# Side-chain changes in a minibinder for a Ciona ADF-H protein

The target was the ADF-H domain-containing protein from Ciona savignyi.

Target sequence: MSANDAPLTGMELEMCTVDPKLLEISKKFRFRREKTTAAVTIKIQGETIVVDEEFDDITVEELAEELPDHSPRYMLYSYVLKHSDGRISYPLCFLSYSPEGCQLKNTVKFAGCRNALVKALGCGKVFSFRDKETLTEDWLKSQLSFFK

Starting binder sequence: SEEEKKKEIEKYLKIIEGNLNKLEKILKEYGLEEYYEKIKEKYEKLKKAVEEGKADEELIEAAKKLAPFGAKIIKLYKKEKEKNQ

This is the structural model for those sequences.
């Protein structure tokens, strides 16, 4: 497989409802003025996509440590990206964590609802991974470099 | 070309069609019958569009997502059954 071998893309099956609180938080993230990092983890509870936990001032590696070993999560992450020319940007990243050891039902739900959620939240930078150890600052910078 | 795009979409449709019965059984077993019905609905829409002579990049991309999504569910099911043996 190539270096970009995320094996399964998400689908837009329209099977899950998005909790209004999550929509509000997503709007706050899109229009955020703070020059710091922030994250929210997201889970599916029944047939509803809900906020799991909110974080301020969290590093990429600290966010990885918050992920459960055997349950999937989506994440919004407001990152502080320092470019080689000295410019600083604040990309909003949608991250999709799908560990190998989780139940099939949850894997299907997360993959099936992902693209509808991405559209509802208005995210343009979507990255997926299966191992907590993959979520590092170097990895995220590498993913972001494809957006120049 | 238009004919090459049609052949590509039809290749993915054949893969999806061949997996539908197994997907139905698997997804019903896991309480996800409504997910199966939506997959089948998307397949039927793609099939109808191709039969009406539509073969554009949007249809190719839809087929490219649906086919491996279904195939991955079957793979995960097999892995889970192997672990439980």
């Amino acid at each position: 497989m190539s270096a970009n071998d995320a094996p399964l893309t998400g689908m837009e099956l329209e099977m899950c409802t998005v909790d209004p609180k999550l929509l509000e938080i997503s709007k706050k993230f899109r229009f955020r003025r703070e020059k710091t990092t922030a994250a929210v983890t997201i889970k599916i509870q029944g047939e509803t996509i809900v906020v799991d936990e909110e974080f301020d001032d969290i590093t990429v590696e600290e966010l990885a440590e918050e992920l459960p070993d055997h349950s999937p999560r989506y994440m919004l992450y407001s990152y502080v990206l320092k470019h080689s020319d000295g410019r600083i940007s604040y990309p909003l990243c949608f991250l999709s964590y799908s560990p190998e050891g989780c139940q099939l039902k949850n894997t299907v739900k997360f993959a099936g609802c992902r693209n509808a959620l991405v559209k509802a939240l208005g995210c343009g930078k979507v990255f997926s991974f299966r191992d907590k150890e993959t979520l590092t600052e170097d990895w995220l910078k590498s993913q972001l470099s494809f957006f120049k | 070309s238009e004919e090459e795009k049609k052949k590509e979409i039809e290749k993915y449709l054949k893969i999806i069609e061949g997996n539908l019965n197994k997907l139905e059984k698997i997804l019903k077993e896991y309480g996800l019958e409504e997910y199966y019905e939506k997959i089948k609905e998307k397949y039927e829409k793609l099939k109808k569009a191709v039969e009406e002579g539509k073969a554009d990049e949007e249809l190719i991309e839809a087929a490219k997502k649906l086919a491996p999504f279904g195939a991955k569910i079957i793979k995960l099911y097999k892995k889970e059954k192997e672990k439980n043996q």

Every structure and outcome here was predicted by computer, and none was tested experimentally.

## Helices 2 and 3 of the binder

The first variant combined Y35V/F69M. The binder's Y35, in helix 2, lay against the target's L13, M15 and K109, while F69, in helix 3, touched target L8, M11, L13, A111 and G112. The pair ranked lower than the starting sequence, which remained the working design. The binder shifted, with V35 meeting target M11, L13 and V108, and M69 keeping only L8 and M11. Removing the rings probably left the surface less well filled, though neither change could be blamed alone.

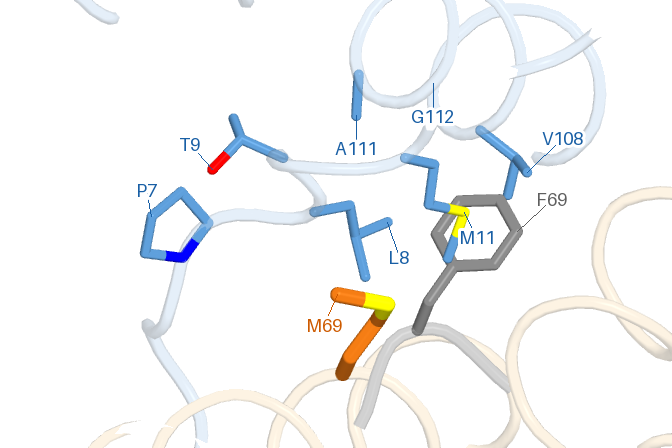
F69M, with the old side chain in gray, the new one in orange, and target residues including L8, M11 and A111 in blue. Dashes in these pictures mark polar contacts in a single prediction; the text follows the consensus of the predictions, so the two can differ.

E80K altered a helix 3 glutamate that only grazed the target's L104. This variant ranked lower. K80 hydrogen-bonded to the backbone of target C102 and touched Q103 and L104, but the binder moved, and its L76 and Y77 left L104. The new contacts apparently did not repay the lost packing.

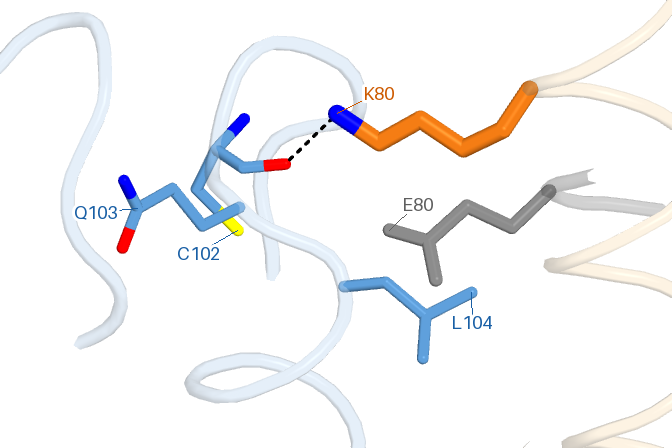
E80K beside target C102, Q103 and L104.

F69Y added a hydroxyl to the binder ring that sat among target L8, M11, L13, A111 and G112. It ranked higher and became the working design. Y69 kept those partners except L8 and formed a hydrogen bond to the backbone of target V108, while binder E34 lost contact with target M15. Tyrosine likely suited this spot because it could reach a polar backbone group while preserving most of the aromatic packing.

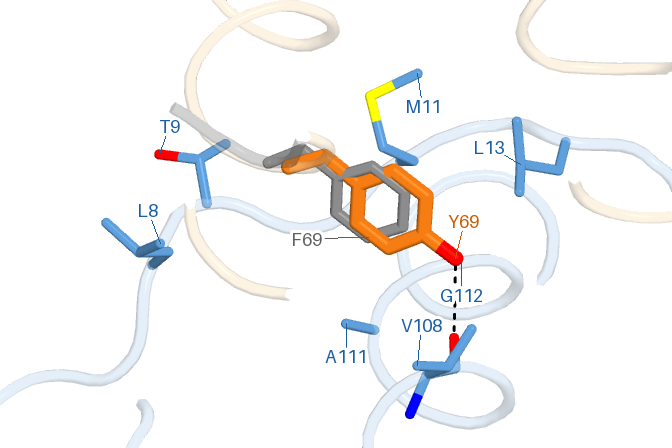
F69Y among target M11, L13, V108, A111 and G112.

## Around the target's L13, M15 and V108

Y35M put a flexible side chain in place of the binder tyrosine resting on target L13, M15 and K109. The result ranked far lower than the working design. M35 retained those neighbors and added V108, but elsewhere binder K38 left target L13, K42 lost its salt bridge to target E14, and L76 left target T107. A rigid ring may have helped hold the surrounding interface in register.

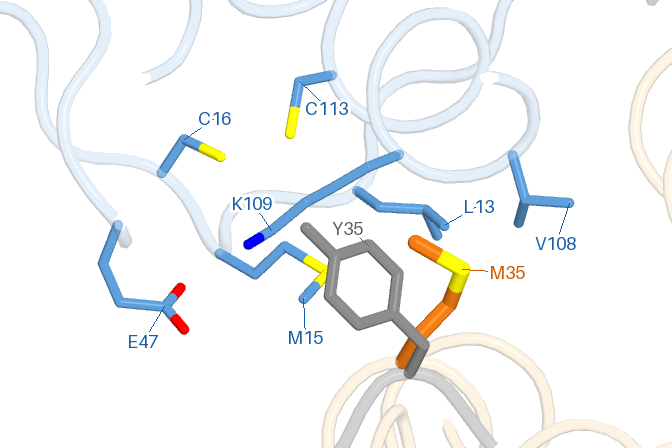
Y35M with target L13, M15, V108 and K109.

Binder K38, about a turn along helix 2, leaned on target L13 and M15. Changing it to tryptophan, K38W, sent the design far lower in the ranking. The binder could not be placed reliably, so there were no new contacts to interpret. Possibly the bulky indole did not fit where lysine's slender chain had lain.

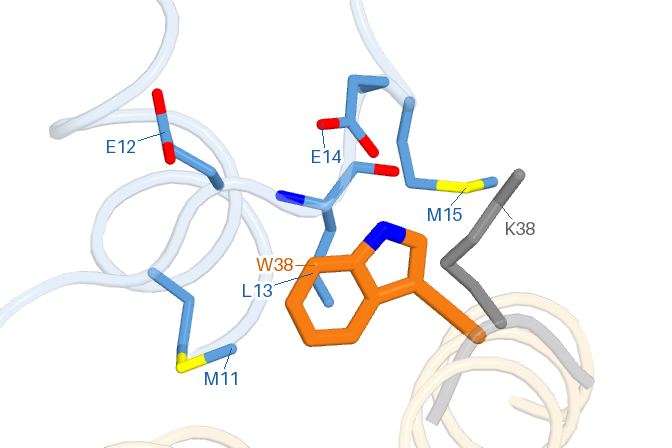
K38W, laid onto the earlier design's pose, near target L13, E14 and M15.

Y35F removed only the hydroxyl from the binder ring contacting target L13, M15 and K109. It ranked lower. F35 kept these contacts and added target C113, while binder E34 came near the similarly charged target E47. The drop was milder than with methionine, suggesting that the ring supplied much of tyrosine's value and the hydroxyl a further part.

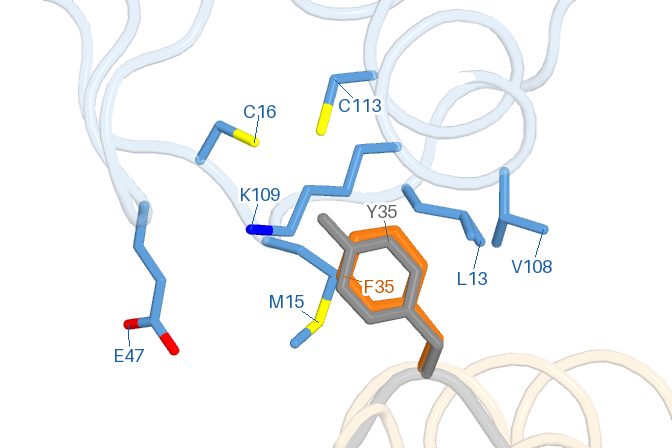
Y35F near target L13, M15, E47, K109 and C113.

L32I moved the branch point of a helix 2 leucine nestled against target K105, V108 and K109. The variant ranked far lower, and its position on the target was uncertain. Isoleucine is similarly hydrophobic but branches next to the backbone, so shape or helix preference may have mattered here.

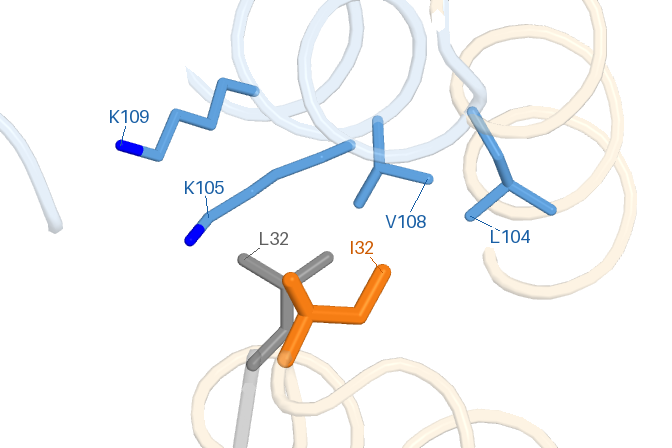
L32I, superimposed on the earlier design's pose, with target K105, V108 and K109.

Y69M replaced the binder tyrosine that covered target M11, L13, A111 and G112 and bonded to the V108 backbone. This too ranked far lower, with no dependable arrangement of the complex. Methionine offered neither a flat ring nor a hydroxyl, and losing both was a plausible cause.

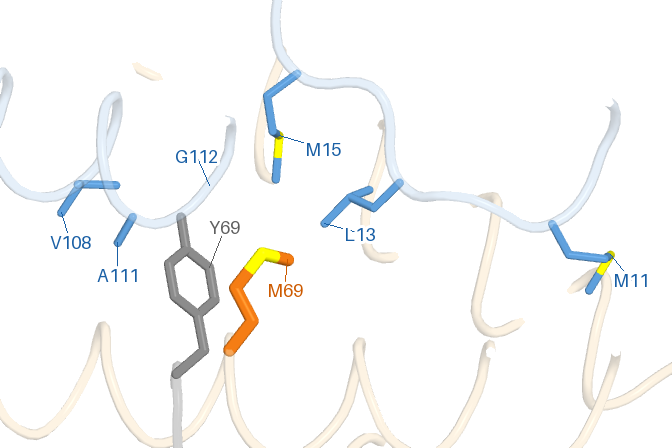
Y69M alongside target M11, L13, V108 and G112.

## Helix 3 near the target's T107

L76Y enlarged a binder leucine that touched target L104 and T107. It ranked lower, leaving F69Y the only change in the working design. Y76 kept T107, reached target L8 and hydrogen-bonded to target R130, but gave up L104. As with E80K, a new hydrogen bond seemed a poor trade for nonpolar contact with L104.

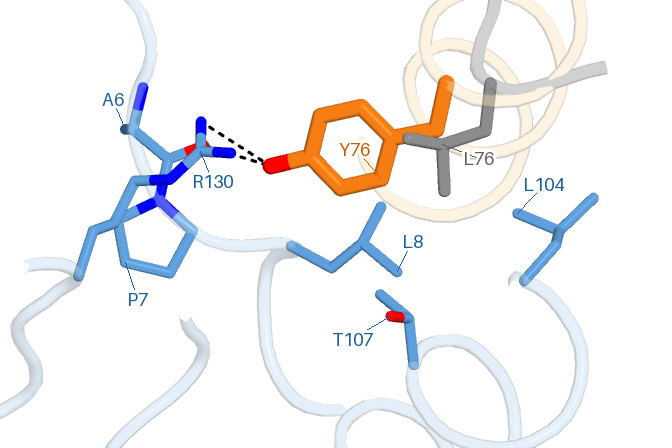
L76Y with target L8, L104, T107 and R130.

A62L/K72F changed two helix 3 residues. A62 had no consistent partner, and K72 touched target L8 while lying near the positively charged target R130. The pair ranked higher and joined F69Y in the working design. L62 just brushed target M11, F72 settled against target P7 and T107, and binder K42 gained contact with M11. Exchanging charge repulsion for aromatic packing was a likely benefit, but neither change was tested alone.

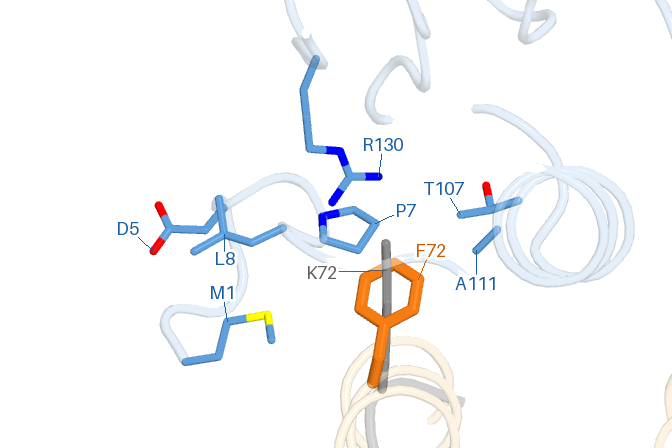
K72F amid target P7, L8, T107 and R130.

## The edges of the interface

E29K reversed the charge of a helix 1 residue with no lasting target contact. The ranking was about the same, and the change was not kept. K29 found no partner either, which probably explained the indifference to its charge.

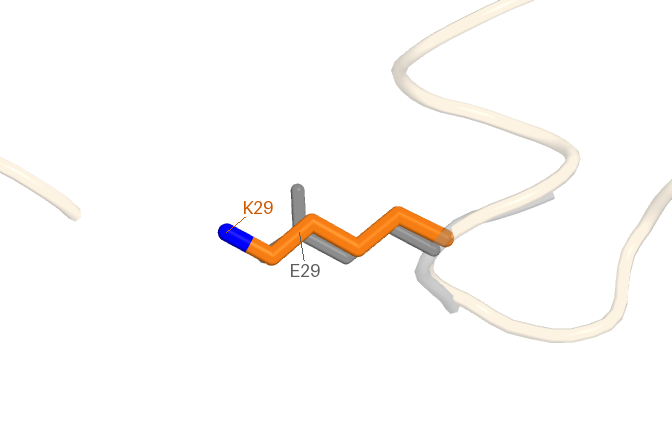
E29K, with no target residue near enough to draw.

In helix 3, L66M exchanged a leucine that rested on target M11. This variant ranked about level with the working design and was set aside. M66 also lay against M11, suggesting that either nonpolar side chain could serve.

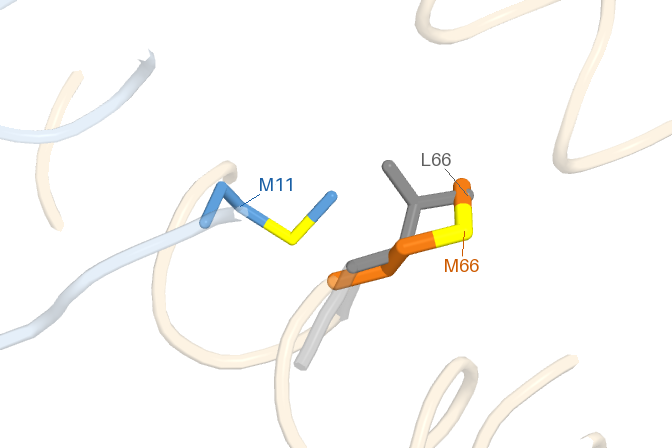
L66M next to target M11.

L59M/K65E involved binder L59, which had no regular target contact, and K65, which skimmed target G10, M11 and N115. The ranking hardly moved, and neither change was adopted. M59 remained unengaged. E65 touched M11 and hydrogen-bonded to N115, but sat near the negative target E12, and binder F72 lost target P7. Gains and losses may have cancelled.

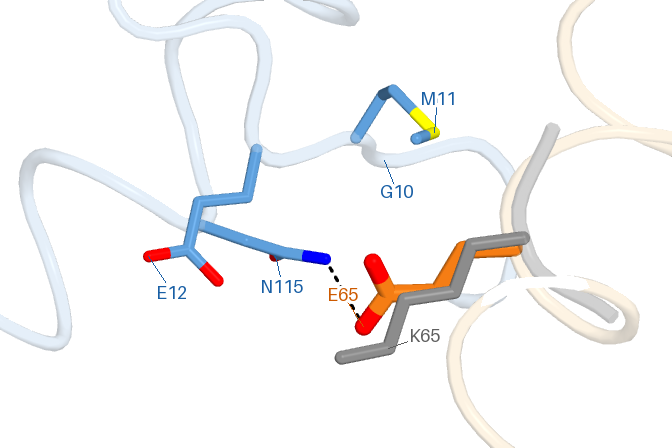
K65E beside target G10, M11, E12 and N115.

Binder K79 formed a hydrogen bond with target N4 and a salt bridge with target E100. Reversing its charge with K79E left the ranking essentially unchanged, so the lysine stayed. E79 had no stable partner, while binder F72 gained target A111 and K38 lost target L13. The lysine's polar links were probably worth little, as is common when water competes for them.

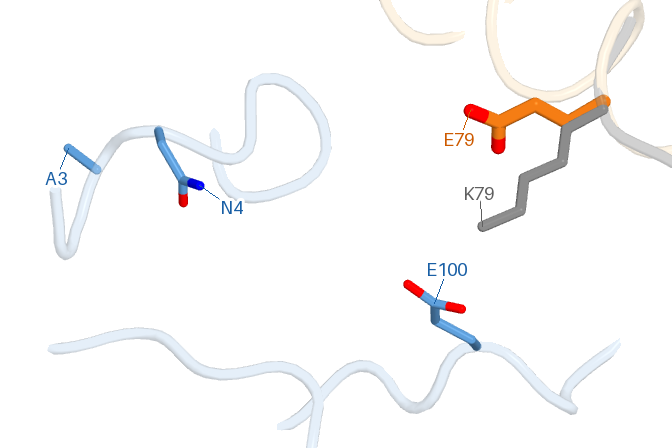
K79E near target A3, N4 and E100.

## Helix 1 and its neighboring helices

L27I/K79R paired a change at binder L27, which lightly touched target V108, with one at the lysine linked to target N4 and E100. The combination ranked far lower. Neither new residue held a target contact, the binder shifted, and its Y35 and K38 both left target L13. Since position 79 had tolerated charge reversal, suspicion fell more on L27I, although this variant could not separate the two.

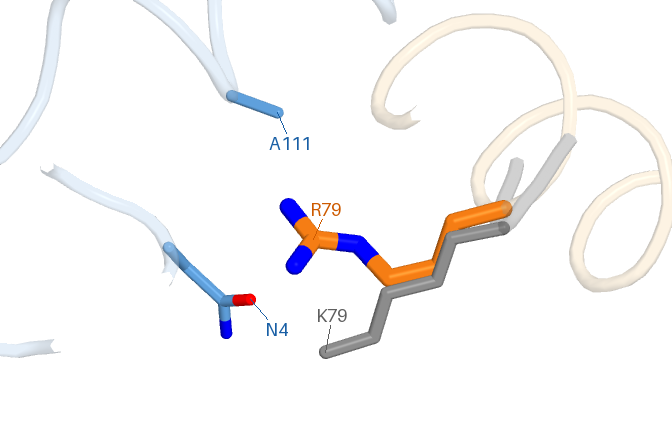
K79R, with the old binder laid onto the new pose and target N4 and A111 drawn.

Y30W/F72R replaced the binder rings that met target L104 (Y30) and target P7 and T107 (F72). It ranked far lower. W30 spread across target L104, K105 and V108, and R72 touched target L8 and bonded to the A6 backbone, while binder L76 lost target T107. Tryptophan's bulk or the return of a positive charge at position 72 might have been responsible, but the contacts did not settle it.

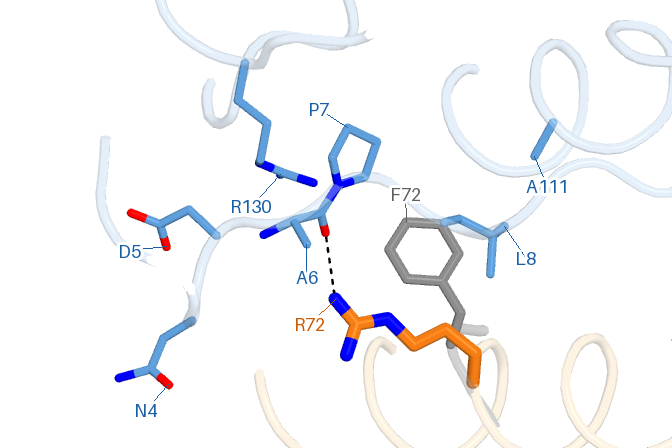
F72R among target A6, P7, L8 and R130.

L66N introduced a polar amide where the binder's leucine met target M11. The design ranked lower. N66 still touched M11, but the salt bridge from binder K42 to target E14 disappeared. Together with the neutral L66M result, this suggested that M11 was better matched by a nonpolar neighbor.

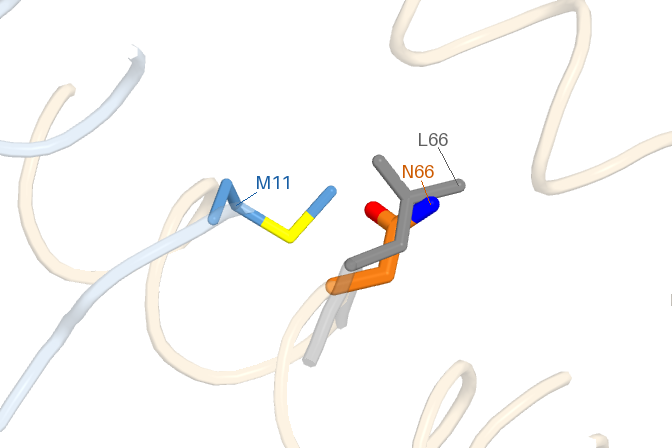
L66N beside target M11.

L27D placed a negative charge at the helix 1 position that just reached target V108. It ranked far lower. D27 made no persistent target contact, and in the shifted complex binder L32 traded target K105, V108 and K109 for L104. Despite its slight direct contact, L27 may have supported the packing between helices that positioned L32.

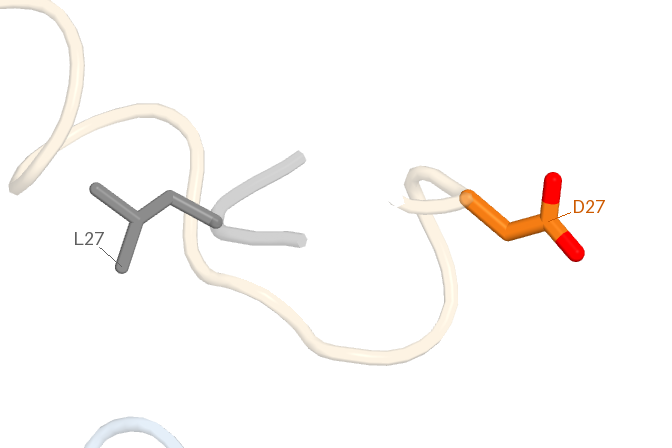
L27D, with the old binder laid onto the new pose and no target residue close enough to show.

Y30K/Y35L removed the binder tyrosines lying on target L104 (Y30) and on target L13, M15 and K109 (Y35). This variant ranked far lower. K30 only grazed target L104 and K105, L35 kept M15 alone, and binder L32 lost target V108. Reduced aromatic coverage was a likely cause, consistent with the other changes at position 35, though each change's share was unknown.

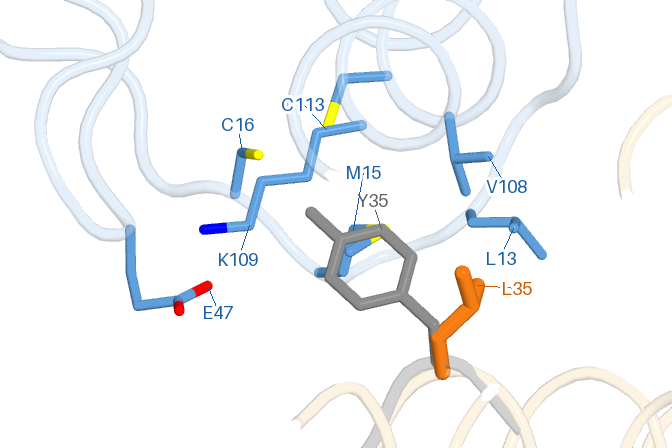
Y35L with target L13, M15, V108 and K109.

## The interface as a whole

The best design carried A62L/F69Y/K72F. It ranked far higher than the starting binder, and its interface was predicted with confidence.

Final binder sequence: SEEEKKKEIEKYLKIIEGNLNKLEKILKEYGLEEYYEKIKEKYEKLKKAVEEGKADEELIELAKKLAPYGAFIIKLYKKEKEKNQ

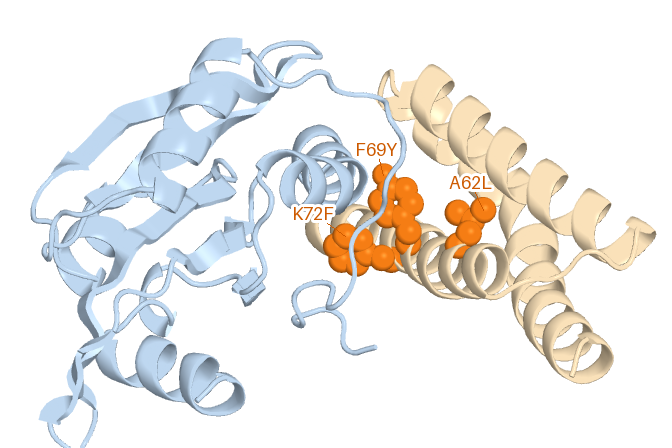
The final complex, with the target in pale blue, the binder in pale orange and the side chains changed by A62L/F69Y/K72F as orange spheres.

The predictions favored a binder that covered the target's M11, L13 and M15 loop and its helical surface from L104 to G112 with closely fitting aromatic and aliphatic side chains. Tyrosine was preferred at binder position 35, spanning loop and helix, and at 69, where it also bonded to the target's V108 backbone. Leucine did best at 27, 32 and 76, and either leucine or methionine suited 66. Leucine at 62 and phenylalanine at 72 were favored as a pair. Binder Y30 and I73 covered target L104 and V108 respectively, while K38 and K42 lay along the loop, the latter pairing with target E14.

The modelled results argued against removing the rings at binder positions 35 and 69, placing isoleucine at 32 or tryptophan at 38, and making 27 or 66 polar. Charge reversal at 29 or 79 mattered little, and new hydrogen bonds did not pay when they came at the expense of packing against the target's L104.